A histidine on one of the strands of the target, a DUF1488 domain-containing protein, lies where two helices of an 83-residue minibinder meet its surface. Its ring offers both a flat face for packing and nitrogens for hydrogen bonds.

Target sequence: MNDEVRWRDDIASVIFPVRGHGAICAVHRGAFRTLIGAEPSPEDCLGHFRRFEAAFREAASAKIARKGISVGTSLHLTSRDVTRKLLEDHQIANGEES

Starting binder: MRGLSPEEQLRLLASIVSAGRREYRRSGPRSREARKRVLRALLRALKRAGFSEDFAVDAIAAMLEDLPGFTPELLEEVVREVR

The predicted pose of the binder on its target:
């Protein structure tokens, strides 16, 4: 699951391939700064990605579909792209308590 | 864009936007007009590099979202003025 997730210093981003799209999704350190609320190290960014990996991957898929991004075209996620999914997950958790 | 791998696309995009990000941090606090000037230059640089306007706008928003004074509305204003 996490074997292709890594930090790239040259682009200051966590990158992961998007399965079935033939391209790379990047999440810039600035998005992690917004999501975490502090100046994150590369390890902080990777840790946050791994903790919320499903939200990042689903956000990428949703963005590709919404924007009609062509196969083979790489993309970025904003903190808003991810926050929408995190908020949905939080609301489901609150609403699903039995 | 032509002949660039997905990884090369990200590197080119990131190099251009990183420079714009540095300029935004340097001059943007001075005024709203300074922020718009940086965004305008950045948008034009990305278009000259071959990125579509929609892709460029998305990338700018994604990579500058955490900077003081940046809003999607400010970027939209710049886009309308460039068109």

This histidine is His76. At the outset, binder helix 1 covers the nearby target residues Ile11, Ile24 and Ala26, while helix 3 and the loop after it reach the target's His28, Arg33, Lys63 and Ser79. Binding was never measured, and every structure and effect described here is a computed prediction. Each design makes one swap in the baseline, the best binder so far.

The binder receives L10M, and predicted binding is about unchanged. Leu10, in helix 1, rests against the target's Ile24, Ala26 and Ser74. Methionine is similarly hydrophobic, but this design cannot be placed reliably, so whether it keeps those contacts is uncertain. Leucine stays.

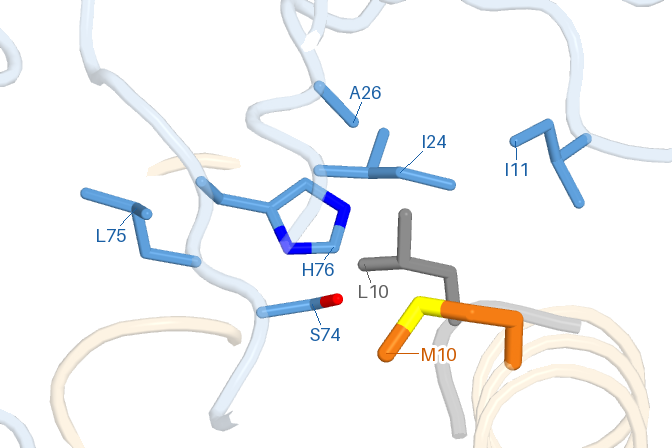
L10M laid onto the earlier pose, with the old side chain gray, the new one orange, and target residues including Ile24, Ala26 and Ser74 blue. These views use one predicted model apiece and draw its polar contacts as dashes; some don't hold up in repeat predictions, and the text doesn't count them.

For P6W, predicted binding is lower. Pro6, early in binder helix 1, touches the target's Ala23, and its backbone hydrogen-bonds to target Ser74. The tryptophan design has no dependable pose; a large ring may be hard to accommodate at such a close approach.

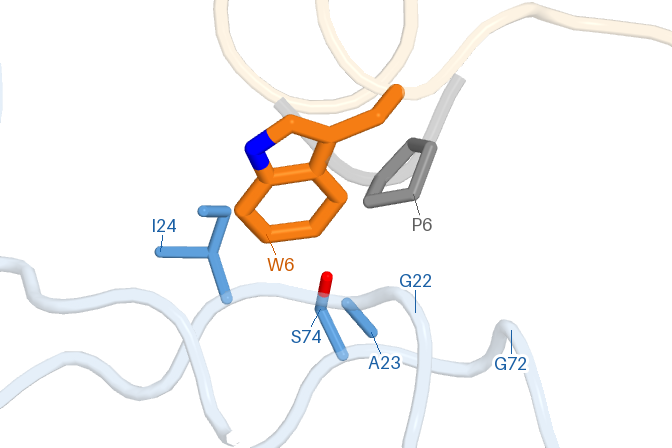
P6W beside target Ala23, Ile24 and Ser74.

Should the binder carry E65S, its affinity is expected to hold about steady. Glu65, in the loop after helix 3, lies against the target's Ala31, Thr78 and Ser79 and hydrogen-bonds to Ser79. Serine only grazes target His28, Gly30 and Arg33. Contacts shift elsewhere, and gains such as a hydrogen bond from the backbone of binder Ala62 to target His28 may offset the losses. The baseline keeps glutamate.

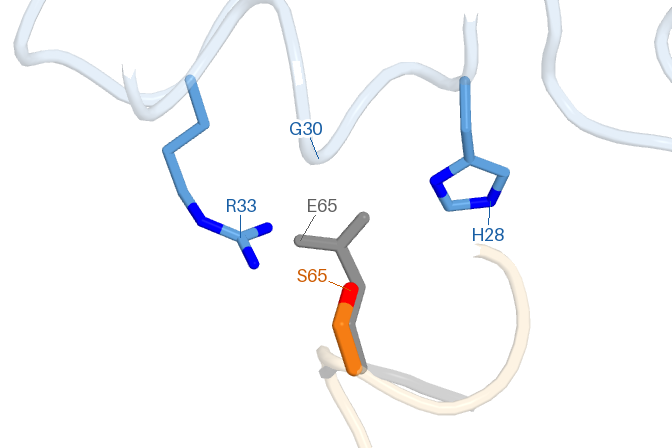
E65S near target His28, Gly30 and Arg33, with the old binder laid onto the new pose.

The swap P6R brings a decline in predicted binding. The modelled complex becomes uncertain, leaving no clear replacement for proline's contacts with target Ala23 and Ser74. Since arginine and tryptophan both fare worse, proline's compact, rigid shape may be what suits this spot.

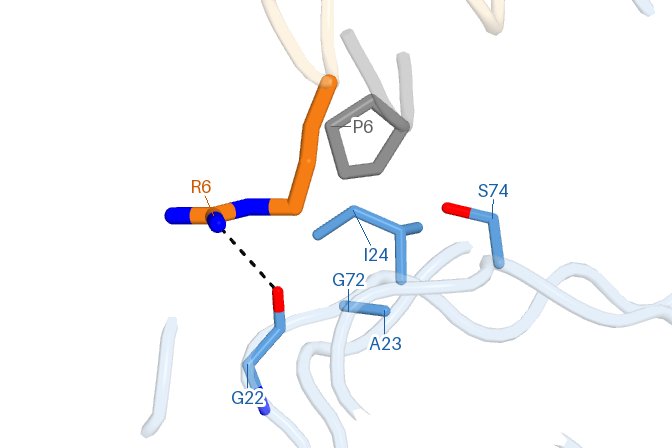
P6R beside target Gly22, Ala23 and Ser74.

For D58N, computed binding is weaker. Asp58, in binder helix 3, forms a salt bridge with the target's Lys63. Asparagine has nearly the same shape without the charge, which points to the ion pair as the loss, although the new pose is too doubtful to confirm it.

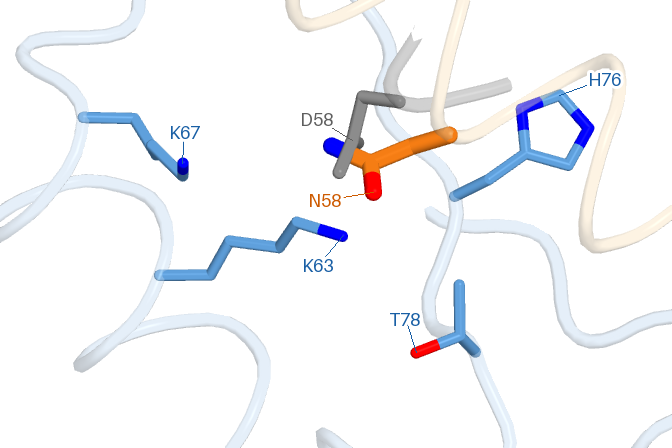
D58N with target Lys63 and Lys67.

If the binder carries A62E, its affinity is predicted to fall. Ala62, in helix 3, sets its methyl group against the target's His76. No trustworthy arrangement emerges for glutamate, which may be too long and too polar for the space.

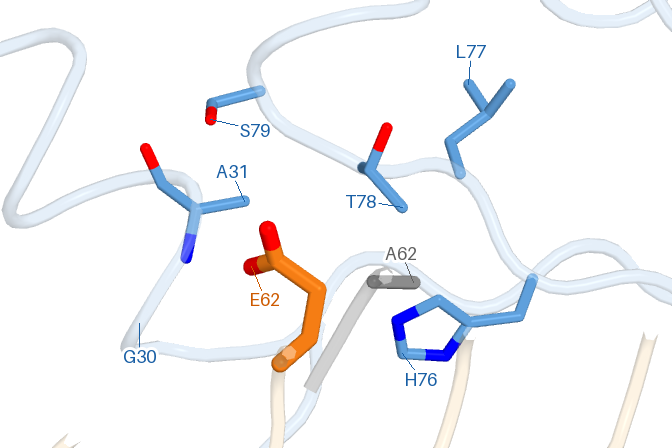
A62E near target His76, Leu77 and Thr78.

The same binder position receives A62L, and the predicted result is a decline. Leucine could in principle extend alanine's nonpolar contact with target His76, yet the binder's placement is unresolved. With a charged and a nonpolar replacement both losing ground, size is the likelier problem.

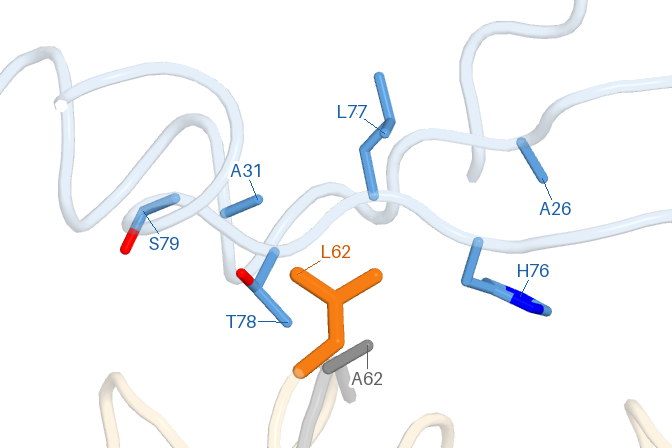
A62L laid onto the earlier pose, near target His76, Leu77 and Thr78.

For Q9H, modelled binding is lower. Gln9, in binder helix 1, only brushes the target loop of Gly72, Thr73 and Ser74, and the histidine design cannot be positioned with confidence. Such light contacts do not explain the decline.

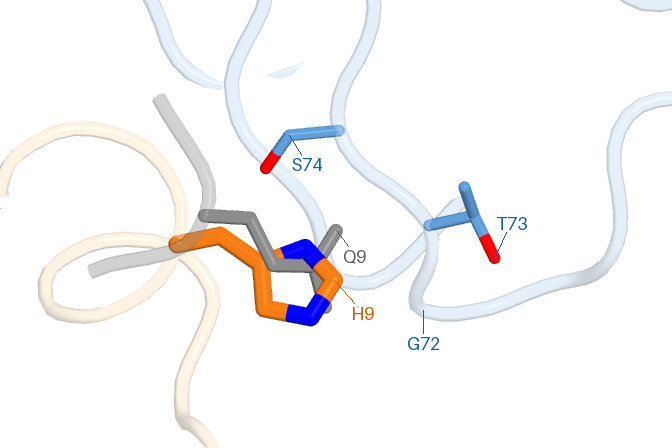
Q9H beside target Gly72, Thr73 and Ser74.

Should the binder carry A14W, its affinity is expected to rise. Ala14, in helix 1, contacts the target's Ile11. Tryptophan keeps that contact, reaches target His28 and hydrogen-bonds to the backbone of target Asp10. The indole seems to fill available room while giving its NH a partner. This design becomes the baseline.

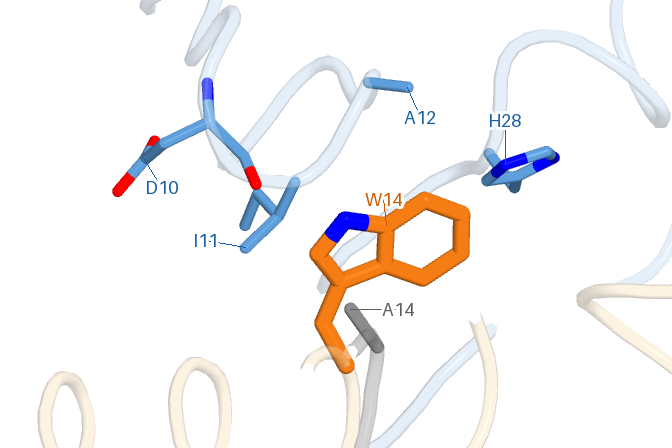
A14W with target Asp10, Ile11 and His28.

The swap R11P is made in the new baseline, and predicted binding declines. Binder Arg11 sits near the like-charged target Arg8 but forms a salt bridge with target Asp10. Proline scarcely reaches either. Binder Glu7 also loses its salt bridge to target Arg8, and binder Gln9 loses the hydrogen bonds it makes in this baseline to the backbone of target Gly72 and Ser74. Proline probably distorts helix 1 as well as removing a charge pair.

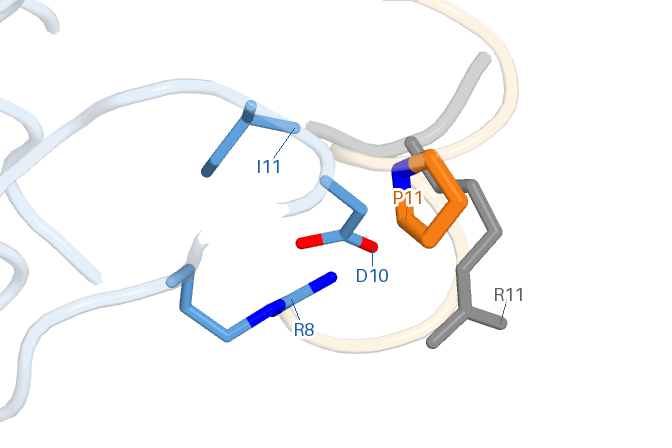
R11P near target Arg8, Asp10 and Ile11.

For D66A, predicted binding is about level. The binder's loop residue Asp66 touches target Gly30 and holds target Arg33 through a salt bridge and a backbone hydrogen bond. Alanine simply rests against both, and some packing is lost elsewhere. These polar links appear dispensable, but the swap offers no gain and is not kept.

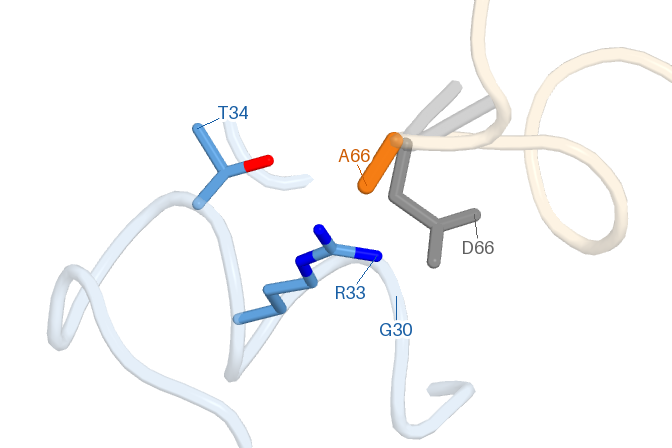
D66A beside target Gly30, Arg33 and Thr34.

If the binder carries L10Q, its affinity is predicted to fall sharply. Leu10 now lies among the target's Ile11, Ile24, Ala26 and Ser74, a mostly hydrophobic patch. The glutamine design finds no reliable pose, plausibly because an amide buried here would give up water with little in return.

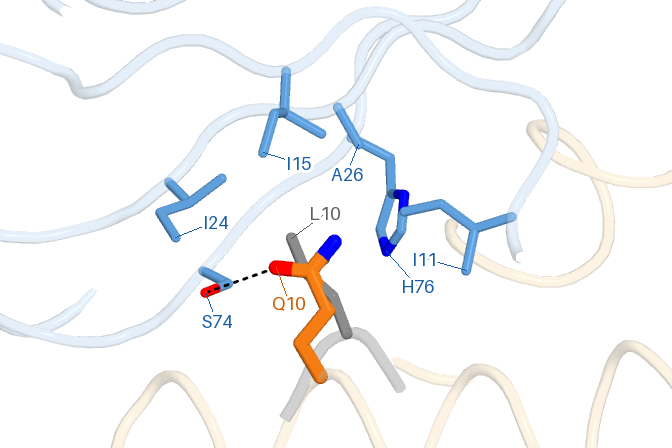
L10Q among target Ile11, Ile24, Ala26 and Ser74.

The binder receives E65D, with a decline in modelled binding. In this baseline Glu65 spans the target's Gly30, Ala31, Thr78 and Ser79, hydrogen-bonding to Ala31 and Ser79. Aspartate holds only Ser79, and binder Leu13 slips from target His76. Because serine was tolerated in the starting binder, lost reach alone is an incomplete explanation; a shorter side chain that still grips Ser79 may pull the binder out of position.

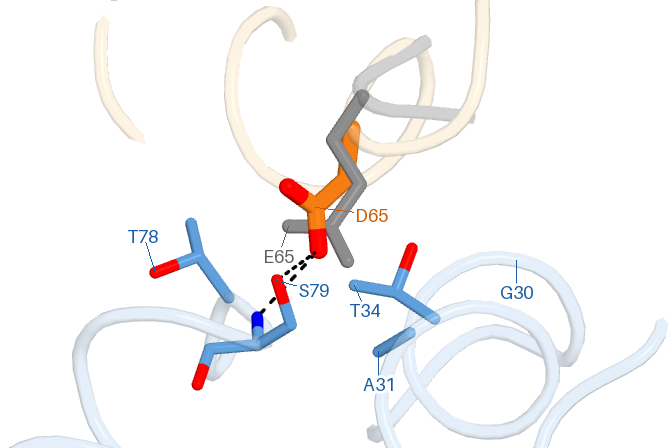
E65D near target Ala31, Thr78 and Ser79.

For W14F, predicted binding is lower. Phenylalanine lies against the target's Asp10, Ile11 and Ala12, but lacks tryptophan's hydrogen bond to the Asp10 backbone and its contact with target His28. Binder Met63 also parts from target His76. An aromatic ring alone seems insufficient, so Trp14 stays.

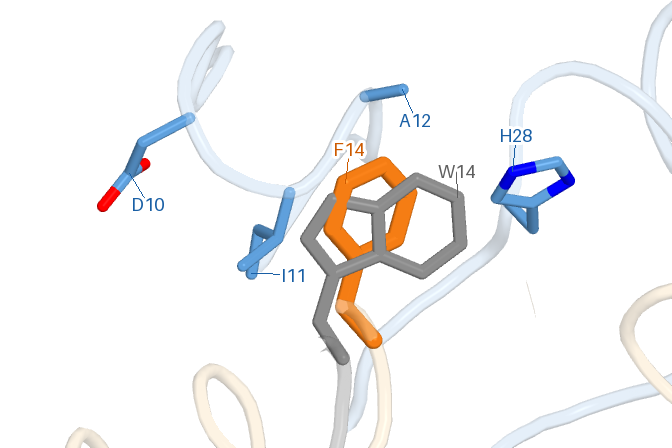
W14F with target Asp10, Ile11, Ala12 and His28.

Should the binder carry M63Y, its computed affinity rises. Met63, in helix 3, lies against the target's His28 and His76. Tyrosine keeps both contacts and adds a hydrogen bond to His76, which binder Phe55 now meets too. A polar aromatic ring appears to suit these histidines well enough to outweigh the contacts lost at binder Pro6 and Gln9. The swap joins A14W in the baseline.

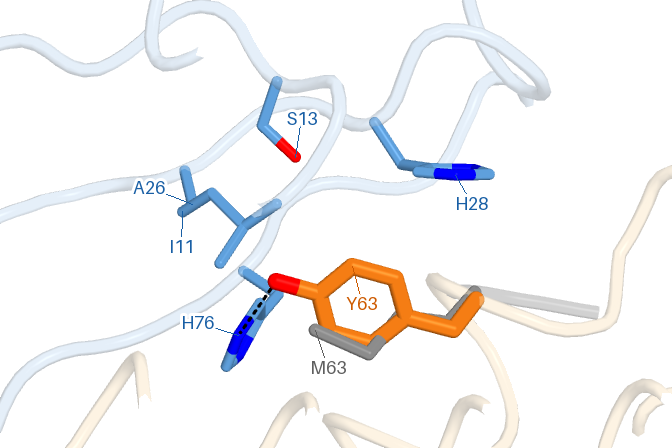
M63Y with target His28 and His76.

The swap L13A is made, and the predicted outcome is a large improvement. Leu13, in binder helix 1, only skims target His76 in this baseline, as does alanine, so the direct contacts do not explain the gain. Elsewhere, binder Pro6 recovers its contacts with target Ala23 and Ser74, and binder Gln9 its hydrogen bond to target Gly72. Removing bulk may let helix 1 settle now that Tyr63 occupies space by His76. L13A is carried forward.

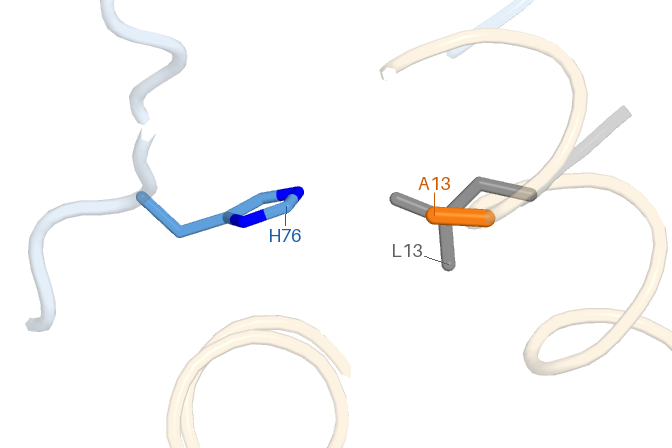
L13A beside target His76.

For A62E, made this time in the updated baseline, predicted binding is far lower. Where alanine touches only target His76, glutamate also presses against target Val27, His28, Leu77 and Thr78 and hydrogen-bonds to the backbone of His28 and Thr78. More contacts need not mean a better fit: crowding and burial of a charge probably cost more than these bonds repay.

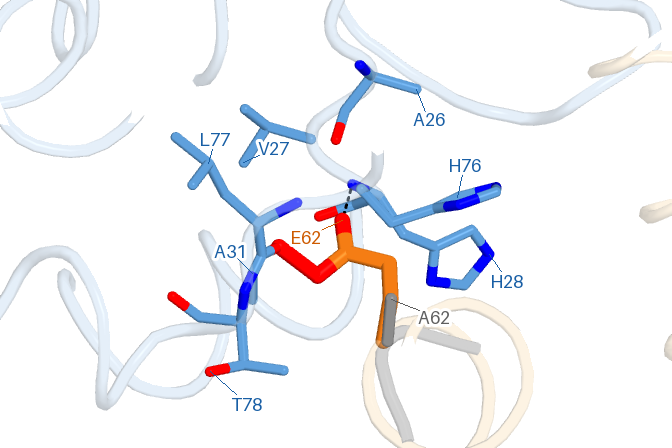
A62E among target Val27, His28, His76, Leu77 and Thr78.

If the binder carries L10F, its affinity is expected to drop steeply. Phenylalanine retains leucine's contacts with target Ile11, Ile24, Ala26, Ser74 and His76 and adds Leu75. However, the contacts that binder Pro6 and Gln9 had recovered are lost again, suggesting that the rigid ring props the start of helix 1 away from the target. Leucine stays.

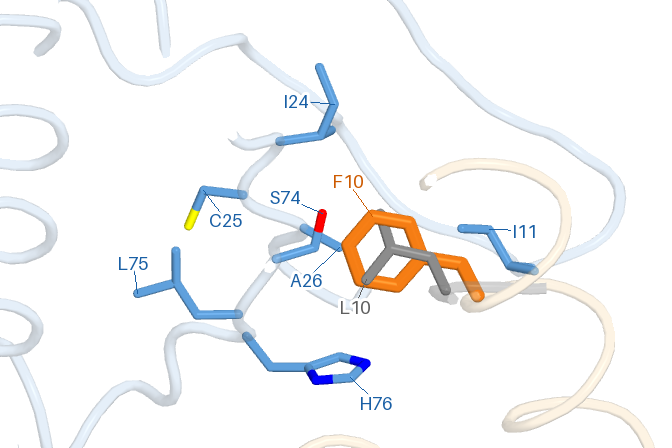
L10F among target Ile11, Ile24, Ala26, Leu75 and His76.

The best design overall combines A14W, M63Y and L13A. It is predicted to bind far better than the starting binder, and its interface is modelled with confidence.

Final binder: MRGLSPEEQLRLAWSIVSAGRREYRRSGPRSREARKRVLRALLRALKRAGFSEDFAVDAIAAYLEDLPGFTPELLEEVVREVR

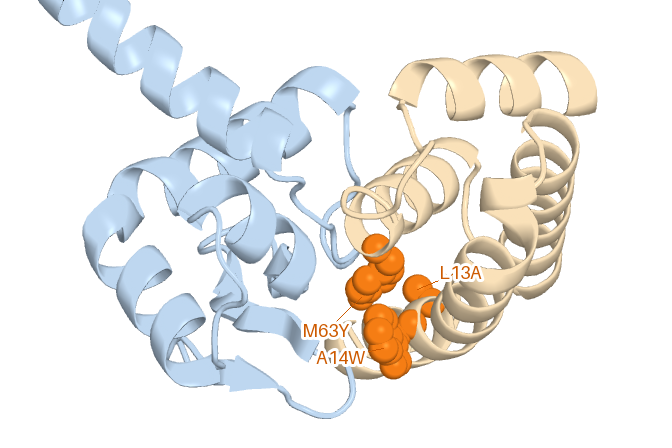
The whole final complex, with the target pale blue, the binder pale orange and the side chains changed by L13A, A14W and M63Y as orange spheres.

The predictions favor a binder that meets the target's histidines with aromatic side chains able to hydrogen-bond. Tryptophan at binder position 14 spans target Ile11 and His28 and bonds to the Asp10 backbone, while tyrosine at 63 lies against both histidines and bonds to His76. Beside these rings, small residues are favored, with alanine at binder positions 13 and 62. Position 10 is best served by a medium-sized hydrophobic side chain such as leucine, facing target Ile24 and Ala26.

Around this core, the predictions favor keeping binder Pro6 and Gln9 by the target's Ser74 loop, Arg11 opposite target Asp10, and Asp58 opposite target Lys63 and Lys67. The binder's loop is more forgiving, accepting serine for Glu65 or alanine for Asp66, though aspartate at 65 fares worse. The swaps to avoid in the binder are those that add bulk at 6 or 62, put an amide or a phenyl ring at 10, place proline at 11, or remove the charge at 58.